# Editing an antibody Fv against Wolbachia BolA

The target was the stress-induced morphogen BolA from an unclassified Wolbachia.

Target sequence: MVIVIHELGEIIRQLFSDADIKINDLAGDDSHYYLKITSKHFLEKTKIEQYRIAYKALEGQSIHALQLETST

Starting Fv, numbered sequentially along each chain: VH: EVQLVESGGGLVQPGGSLRLSCVASGLTFRYYESSWVRQAPGKGLEWVSAITGVRGYTYYSDSVKGRFTISRDSSMNTLYLQMDSLRVEDTAVYFCARPPEDPRTVDYRSDDRFHYWGQGTLVTVSS VL: QSVVTQPPSVSAAPGQKVTISCSGGSFLRDSPYVSWYQQLPGTAPKLLIYDNNKRPSGIPDRFSGSKSGTSATLDITGLQTGDEADYYCGTIDNSKNTVVFGGGTKLTVL

Co-folded model of the target and the binder:
Amino acid sequence: MVIVIHELGEIIRQLFSDADIKINDLAGDDSHYYLKITSKHFLEKTKIEQYRIAYKALEGQSIHALQLETST
Amino acid sequence: EVQLVESGGGLVQPGGSLRLSCVASGLTFRYYESSWVRQAPGKGLEWVSAITGVRGYTYYSDSVKGRFTISRDSSMNTLYLQMDSLRVEDTAVYFCARPPEDPRTVDYRSDDRFHYWGQGTLVTVSS
Amino acid sequence: QSVVTQPPSVSAAPGQKVTISCSGGSFLRDSPYVSWYQQLPGTAPKLLIYDNNKRPSGIPDRFSGSKSGTSATLDITGLQTGDEADYYCGTIDNSKNTVVFGGGTKLTVL
């Protein structure tokens, strides 16, 4: 049920092929992640729209806690 | 101690096939992207292919796409390159390469993916 | 032809400094990170610099890197005869999820 950090990275890379991606396992527990995505997909979008795009991309993955940062 | 050891190179005619192997010790191909890089005699480095460590997504240079297939066998801790429809311009030393281990961080676009290198195996494609 | 270019050769005396360039115009400007590799004669490449300016463990601080706009550089100070090698820059082609190397620079220590 818990996604490993490397699998999460591979999924995001497939969906945001242009992106700079950084992921940290905040607690070392494979459950609580910091995720930063820098992508052109976020150009001219509000922060709420950027978060919606990112969360939609992670739909169906078992992530218990995510600290998300989006950027252009 | 980390080691990557390539094998399977040799002399082959144009249109032929070879399968290269890279066996790892002191590290695993599981979880981490692994790559093949080649170097023609007297020439520079050319990236060939990569495979991701969990989902097994594959990437190829345009020069080999459709002819080469990268794969791995995690139970044998081995990376493969199946080379079909070989051409004279595929003549090179083939290296496998791997990033350092980092169980707590993923930083894609970080440029340390070729941290560990094998010693290479020579493929010669000649009539 | 590589989308990033390096001078084919550079030379300097022991103890001196050399700079090796890696130029790629807008391609390099759009790529966030450049790496550098040393290849001694008859050996596999060795990572010297990653993420523009970081050194892996075991690489002495007389090797340094930088990236500015359309180019990146590798600086080698206090040249030693053992530094005689080929040097390659590398970067990612974001549009293709592929890796691009420069053509290489032969360093001769005279």

Every structure and binding effect below is a computed prediction, and none was measured.

## CDR-H2 and the other VH loops

Trial 1 combined VH R55G with VH R109Y and ranked far worse than the starting design. VH R55 had lain against target E7, E10 and I11, forming a salt bridge with E7, while VH R109 had touched target D20 and hydrogen-bonded to the A19 backbone. The variant could not be placed reliably. Removing the side chain at VH 55 probably cost packing against the target helix, but either edit could have been responsible. The starting design remained the parent, meaning the best design so far, on which the next edits were made.

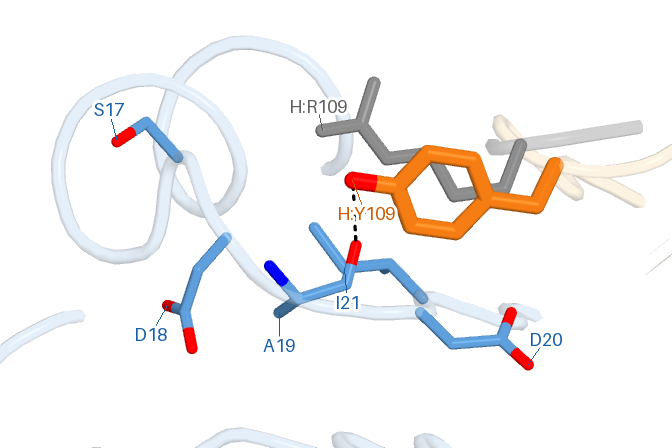
VH R109Y near target S17 through I21, with the old side chain in gray, the new one in orange and target residues in blue. Each close-up shows one of several predicted models, with close polar atoms joined by dashes; the discussion ignores those that don't recur across predictions.

Trial 2, VH Y31F with VH D107R, left the ranking about the same, and the parent was kept. VH F31 rested on target V4 and H6 as the tyrosine had, suggesting that the hydroxyl was dispensable. VH R107 still lay against target K22, now with like charges close together. New contacts from VH R109 to target D18 and A19 may have offset any repulsion.

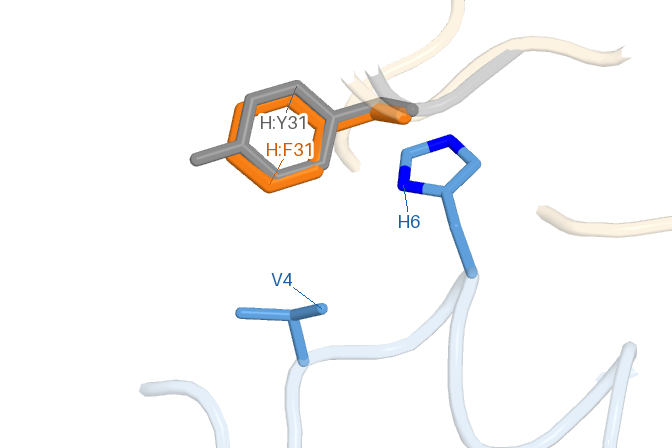
VH Y31F beside target V4 and H6.

Trial 3 paired VH Y31K with VH D102R and gave a far poorer predicted binder. Both original residues had met target H6, VH Y31 through packing and VH D102 through a backbone hydrogen bond. No dependable pose emerged, so losing the ring and crowding positive charge around the histidine are only possible explanations.

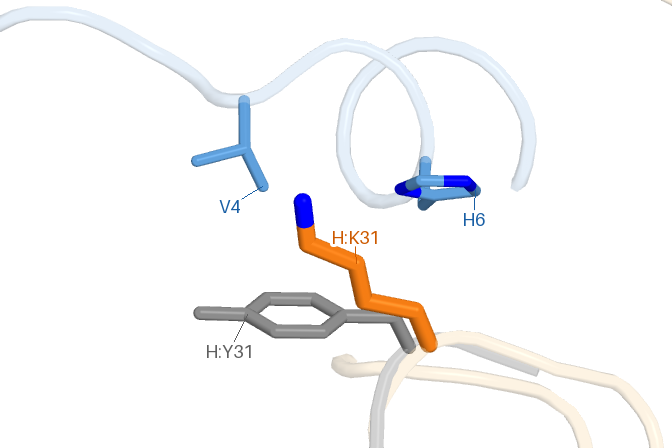
VH Y31K, overlaid on the parent's pose, with target V4 and H6.

In trial 4, VH Y32F and VH Y59F together were predicted to bind more weakly. VH Y32 had contacted target H6, and VH Y59 had leaned on target R13 while hydrogen-bonding to Q14. Phenylalanine has no hydroxyl for such a bond, a plausible cost, though the pose was uncertain and the edits were not separated.

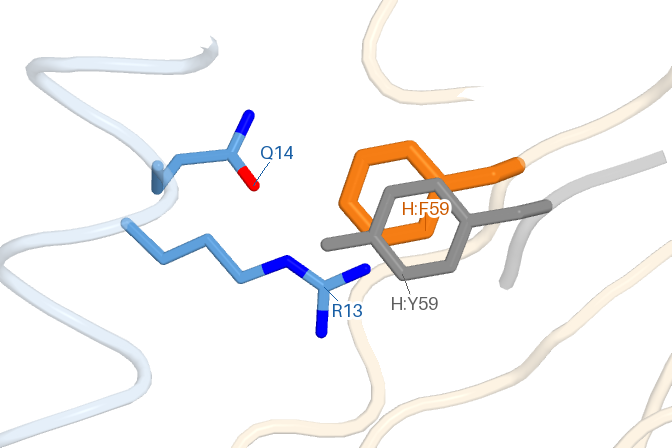
VH Y59F beside target R13 and Q14.

## CDR-H3 along the target strand

With VH Y59L and VH V106T in trial 5, the modelled interface deteriorated sharply. VH V106 had sat among target I5, H6 and I23, pairing its backbone with that of I23. Threonine would bring a hydroxyl into this largely nonpolar patch, and leucine at VH 59 would give up the bond to target Q14. Without a trustworthy pose, both remain inferences.

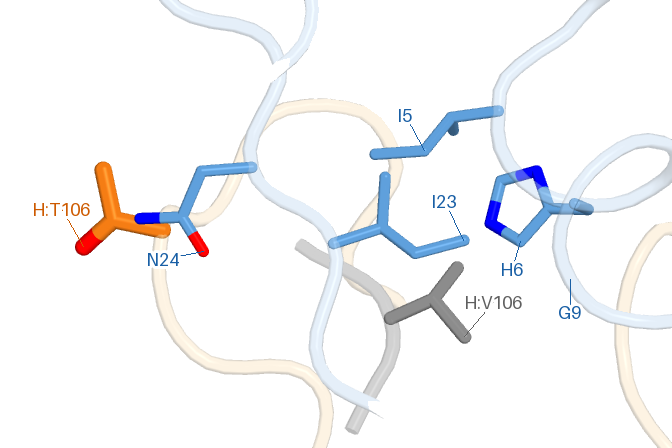
VH V106T, overlaid on the parent's pose, among target I5, H6, G9, I23 and N24.

Trial 6 introduced VH D107L and VL N97S and ranked level with the parent, which stayed in place. VH L107 kept the contact with target K22, and VL 97 only grazed target R13 and S17 before and after. Acidic, basic and nonpolar residues had now all fitted at VH 107, suggesting that its charge mattered little.

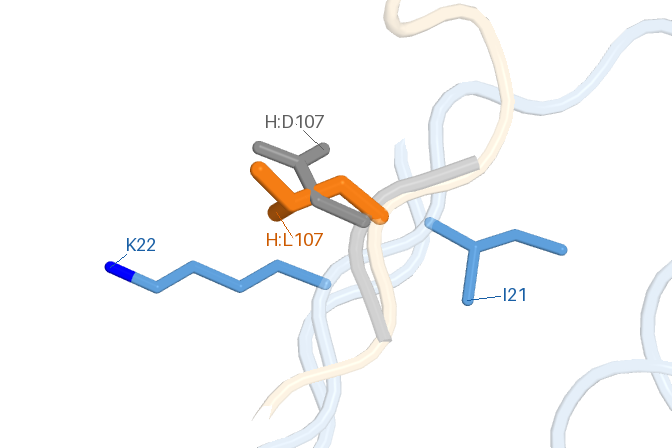
VH D107L next to target I21 and K22.

## CDR-H2 on the target helix

Trial 7, VH V54Y plus VH R55N, was predicted to bind far more weakly. These neighbours had covered target H6, E7, E10 and I11, and both had made backbone hydrogen bonds to E10. A bulky ring beside a shorter, polar residue may have disturbed that fit, but the prediction settled on no clear arrangement.

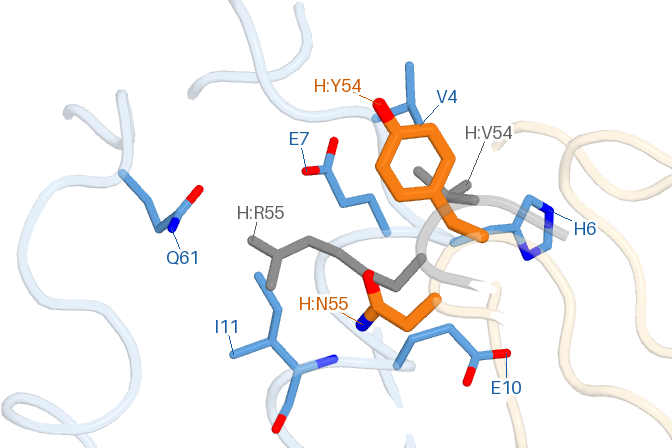
VH V54Y and VH R55N near target V4, H6, E7, E10 and I11.

Trial 8 put VH R55N with VH T105Y and ranked worse. VH T105 had only brushed target I5, I23 and N24, whereas VH R55 had stretched along the helix. Asparagine would probably cover less of that surface, although a cost from the tyrosine cannot be excluded and the pose was again unresolved.

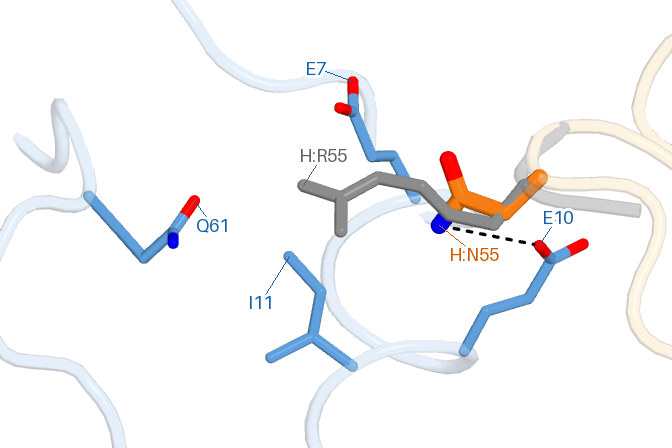
VH R55N near target E7, E10, I11 and Q61.

VH Y31T and VH Y57N made trial 9 a much poorer predicted binder. The edits removed one ring from target V4 and H6 and another from target E10 and Q14. Small polar residues would be expected to bury less surface, but there was no reliable model to confirm this.

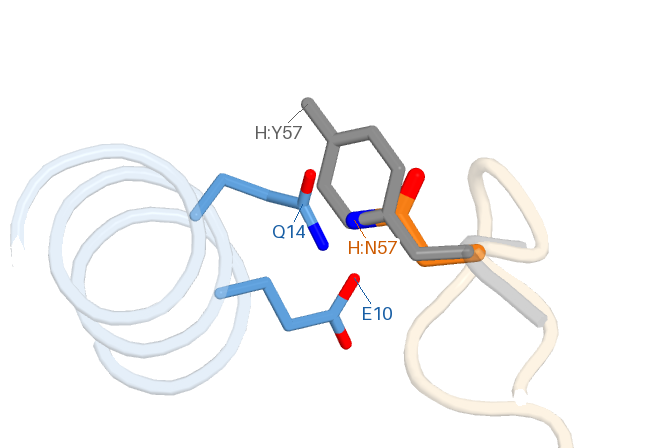
VH Y57N, overlaid on the parent's pose, with target E10 and Q14.

Trial 10 combined VH R55L with VL N94R and was predicted to bind more tightly, becoming the new parent. VH L55 gave up the salt bridge to target E7 but retained the packing on E7, E10 and I11 and the backbone bond to E10. Set beside glycine and asparagine, this suggests that the position needed aliphatic bulk more than charge. VL N94 had scarcely reached target S17, whereas VL R94 formed a salt bridge with target D20. Either edit, or both, may have supplied the gain.

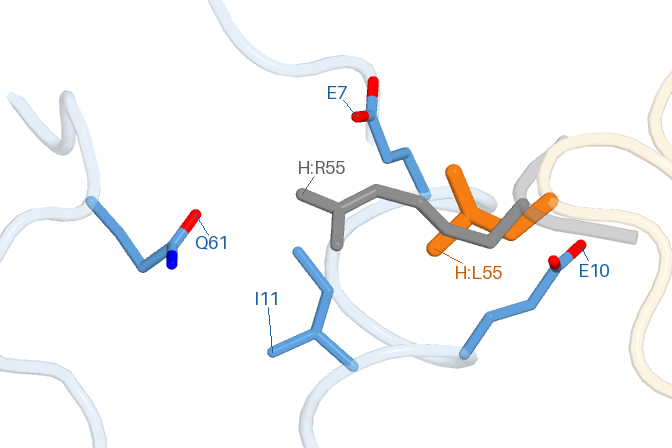
VH R55L near target E7, E10, I11 and Q61.

## Between the target's helix and strand

In trial 11, VH Y108N and VL I92Y improved the modelled interface, and both were carried forward. VH Y108 had reached toward the helix, touching target G9 and R13 as well as I21 and bonding to the E10 backbone. VH N108 instead lay against target D20 and I21 and bonded to the A19 and I21 backbones, keeping the main-chain pairing with I21. A short amide is well suited to an exposed strand edge like this.

VL Y92 added a hydrogen bond to target R13, where isoleucine had made no lasting contact. Elsewhere, VH T105 lost a bond to target N24, and VH R113 no longer sat near the like charge of target R13. The credit could not be divided between the edits.

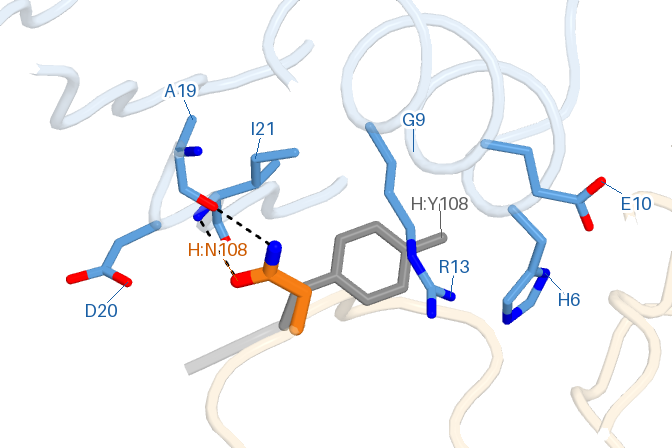
VH Y108N with target G9, E10, R13, A19, D20 and I21.

Trial 12 made the single edit VH V106W and gave a better predicted binder, which became the parent. Tryptophan preserved valine's contacts with target I5, H6 and I23, including the backbone pairing, and extended to G9, R13 and I21. VH Y108 had once covered those same residues, so the indole plausibly filled space that the tyrosine had vacated. The gain came even though VH Y59 lost its packing on target R13 and VH R113 was again close to that arginine.

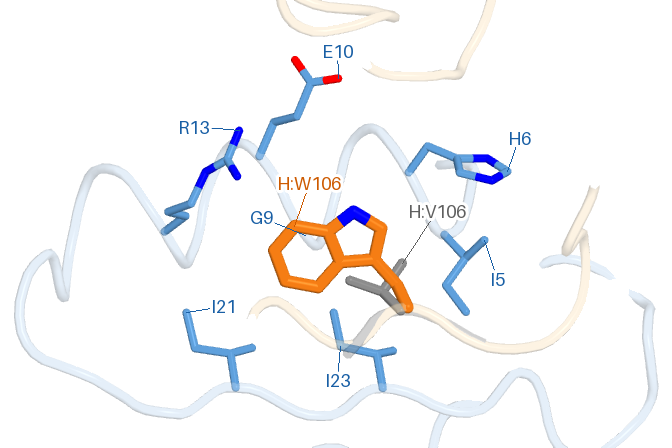
VH V106W among target I5, H6, G9, R13, I21 and I23.

Trial 13, VH V54Y with VH W106V, ranked far worse. Valine surrendered the added contacts with target G9, R13 and I21. VH Y54 kept its backbone bond to target E10 but shifted its packing from E10 to V4, and VH Y31 lost target V4 and H6, as though displaced by the new ring. A new bond from VL N97 to target R13 did not compensate. The reversal at VH 106 probably explained part of the drop, and both trials containing VH V54Y had fared badly.

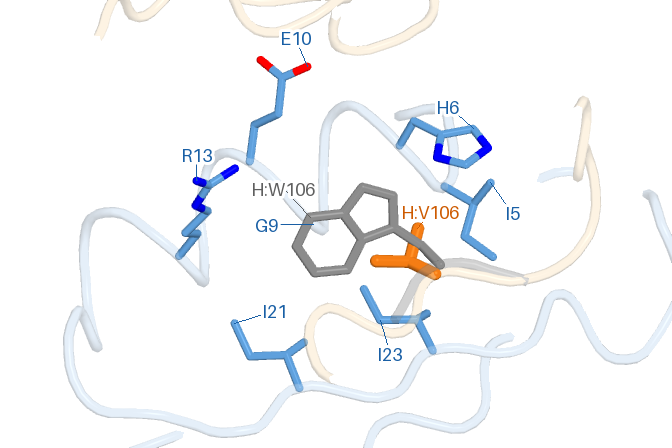
VH W106V among target I5, H6, G9, R13, I21 and I23.

## Around target D20, E10 and R13

Predicted binding was essentially unchanged in trial 14, VH R109Q with VL S95T, and neither edit was kept. VH Q109 maintained the contact with target D20 and added a hydrogen bond, while VL T95 lost a marginal contact with target S17. VH R113 also moved clear of target R13. The contacts do not explain why these changes brought no gain.

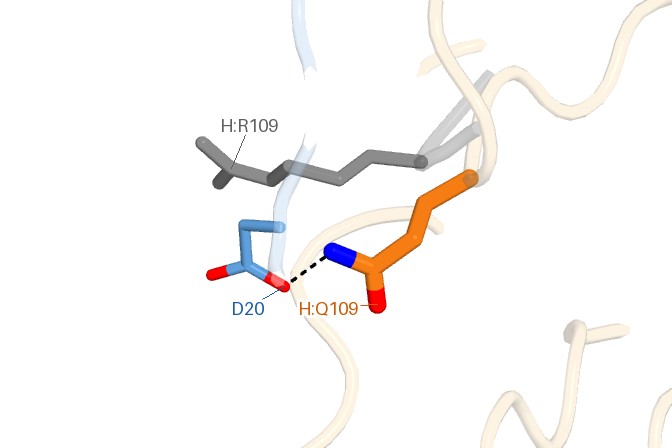
VH R109Q beside target D20.

Trial 15 tested VH T52R alone and ranked about even, leaving the parent as it was. Arginine still touched target E10 but lost threonine's hydrogen bond and approached the like charge of target R13. The salt bridge from VH E33 to target R13 disappeared, as did the packing of VH Y31. Meanwhile VH V54, L55 and Y57 gained hydrogen bonds to target E7, so losses and gains apparently cancelled.

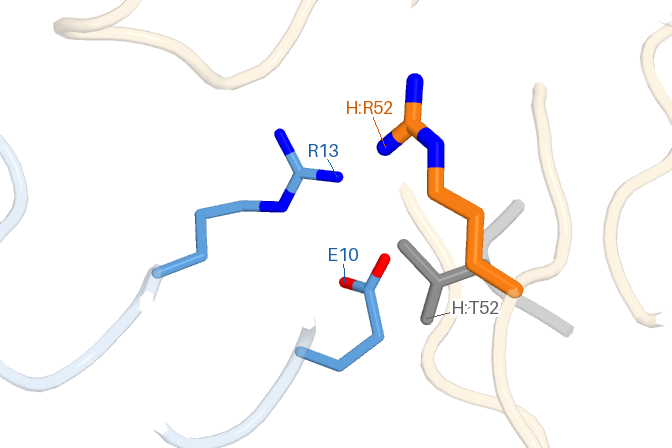
VH T52R beside target E10 and R13.

With VH T52S and VH P103K in trial 16, the modelled interface held steady, and the parent was retained. Serine preserved threonine's packing and hydrogen bond with target E10, consistent with their shared hydroxyl. VH 103 stayed at the fringe of target I5, H6 and D25 as either proline or lysine.

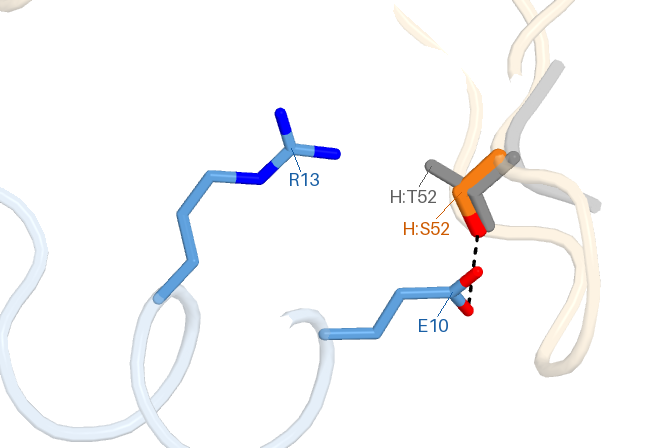
VH T52S beside target E10 and R13.

Trial 17 paired VH N108Y with VL Y92L and was predicted to bind much more weakly. VH Y108 kept the main-chain pairing with target I21 but traded asparagine's other bonds to the A19 and I21 backbones for packing and a hydrogen bond at R13. It did not regain its earlier place on target G9, perhaps because VH W106 now occupied it. VL Y92 had only skimmed target R13 in this parent, and leucine made no stable contact. That points toward VH 108 as the larger cost, without isolating it.

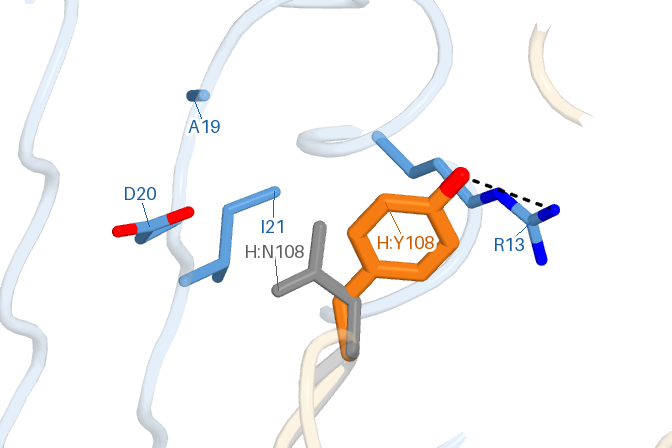
VH N108Y near target R13, A19, D20 and I21.

Trial 18, VH W106V with VH N108Y, ranked far below the parent. Valine again covered only target I5, H6 and I23, and tyrosine returned to G9, R13 and I21. VH Y59 and VL N97 picked up contacts with target R13, but asparagine's side-chain bonds to the target backbone were gone. The parent's pair seemed to divide the work better, with tryptophan filling the space and asparagine securing the strand edge.

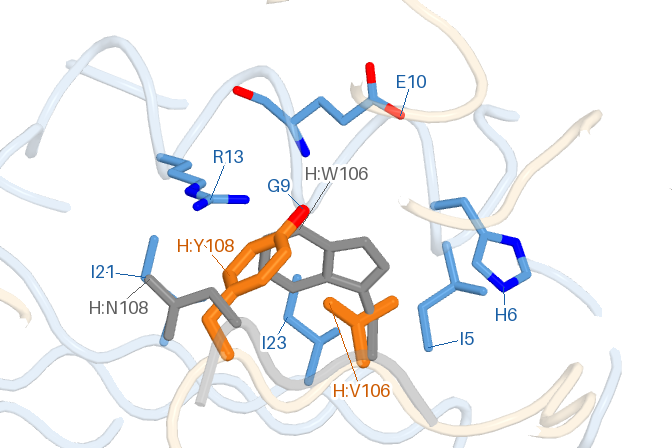
VH W106V and VH N108Y among target I5, H6, G9, E10, R13, I21 and I23.

## The whole interface

The best design came from trial 12 and carried VH R55L, V106W and Y108N with VL I92Y and N94R. It ranked far better than the start, and its interface was predicted with moderate confidence.

Final sequence: VH: EVQLVESGGGLVQPGGSLRLSCVASGLTFRYYESSWVRQAPGKGLEWVSAITGVLGYTYYSDSVKGRFTISRDSSMNTLYLQMDSLRVEDTAVYFCARPPEDPRTWDNRSDDRFHYWGQGTLVTVSS VL: QSVVTQPPSVSAAPGQKVTISCSGGSFLRDSPYVSWYQQLPGTAPKLLIYDNNKRPSGIPDRFSGSKSGTSATLDITGLQTGDEADYYCGTYDRSKNTVVFGGGTKLTVL

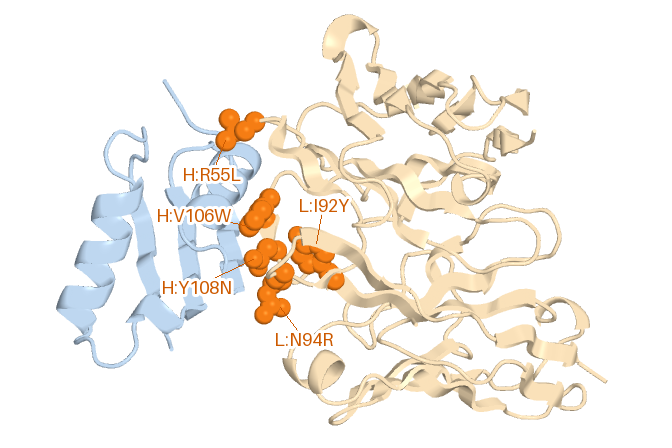
The final complex, with the target in pale blue, the binder in pale orange and side chains that differ from the start as orange spheres.

The predictions favor a CDR-H3 whose backbone pairs with target D25, I23 and I21 through VH 104, 106 and 108. The clearest side-chain preference is tryptophan at VH 106, spanning helix and strand, accompanied by a small hydrogen-bonding asparagine at VH 108. Arginine at VL 94, opposite target D20, and tyrosine at VL 92 also belong to the favored design, though neither was tested alone.

On the helix, the models favor CDR-H2 wrapped around target E10, with compact valine at VH 54 and aliphatic bulk at VH 55. Paired edits also argue for keeping a ring at VH 31 and the tyrosines at VH 32, 57 and 59. VH 52, 103, 107 and 109 and VL 95 and 97 each tolerated change.

The edits to avoid, on evidence that likewise came from pairs, are glycine or asparagine at VH 55, tyrosine at VH 54, threonine at VH 106, added positive charge beside target H6, and a large ring at VH 108 competing with the tryptophan.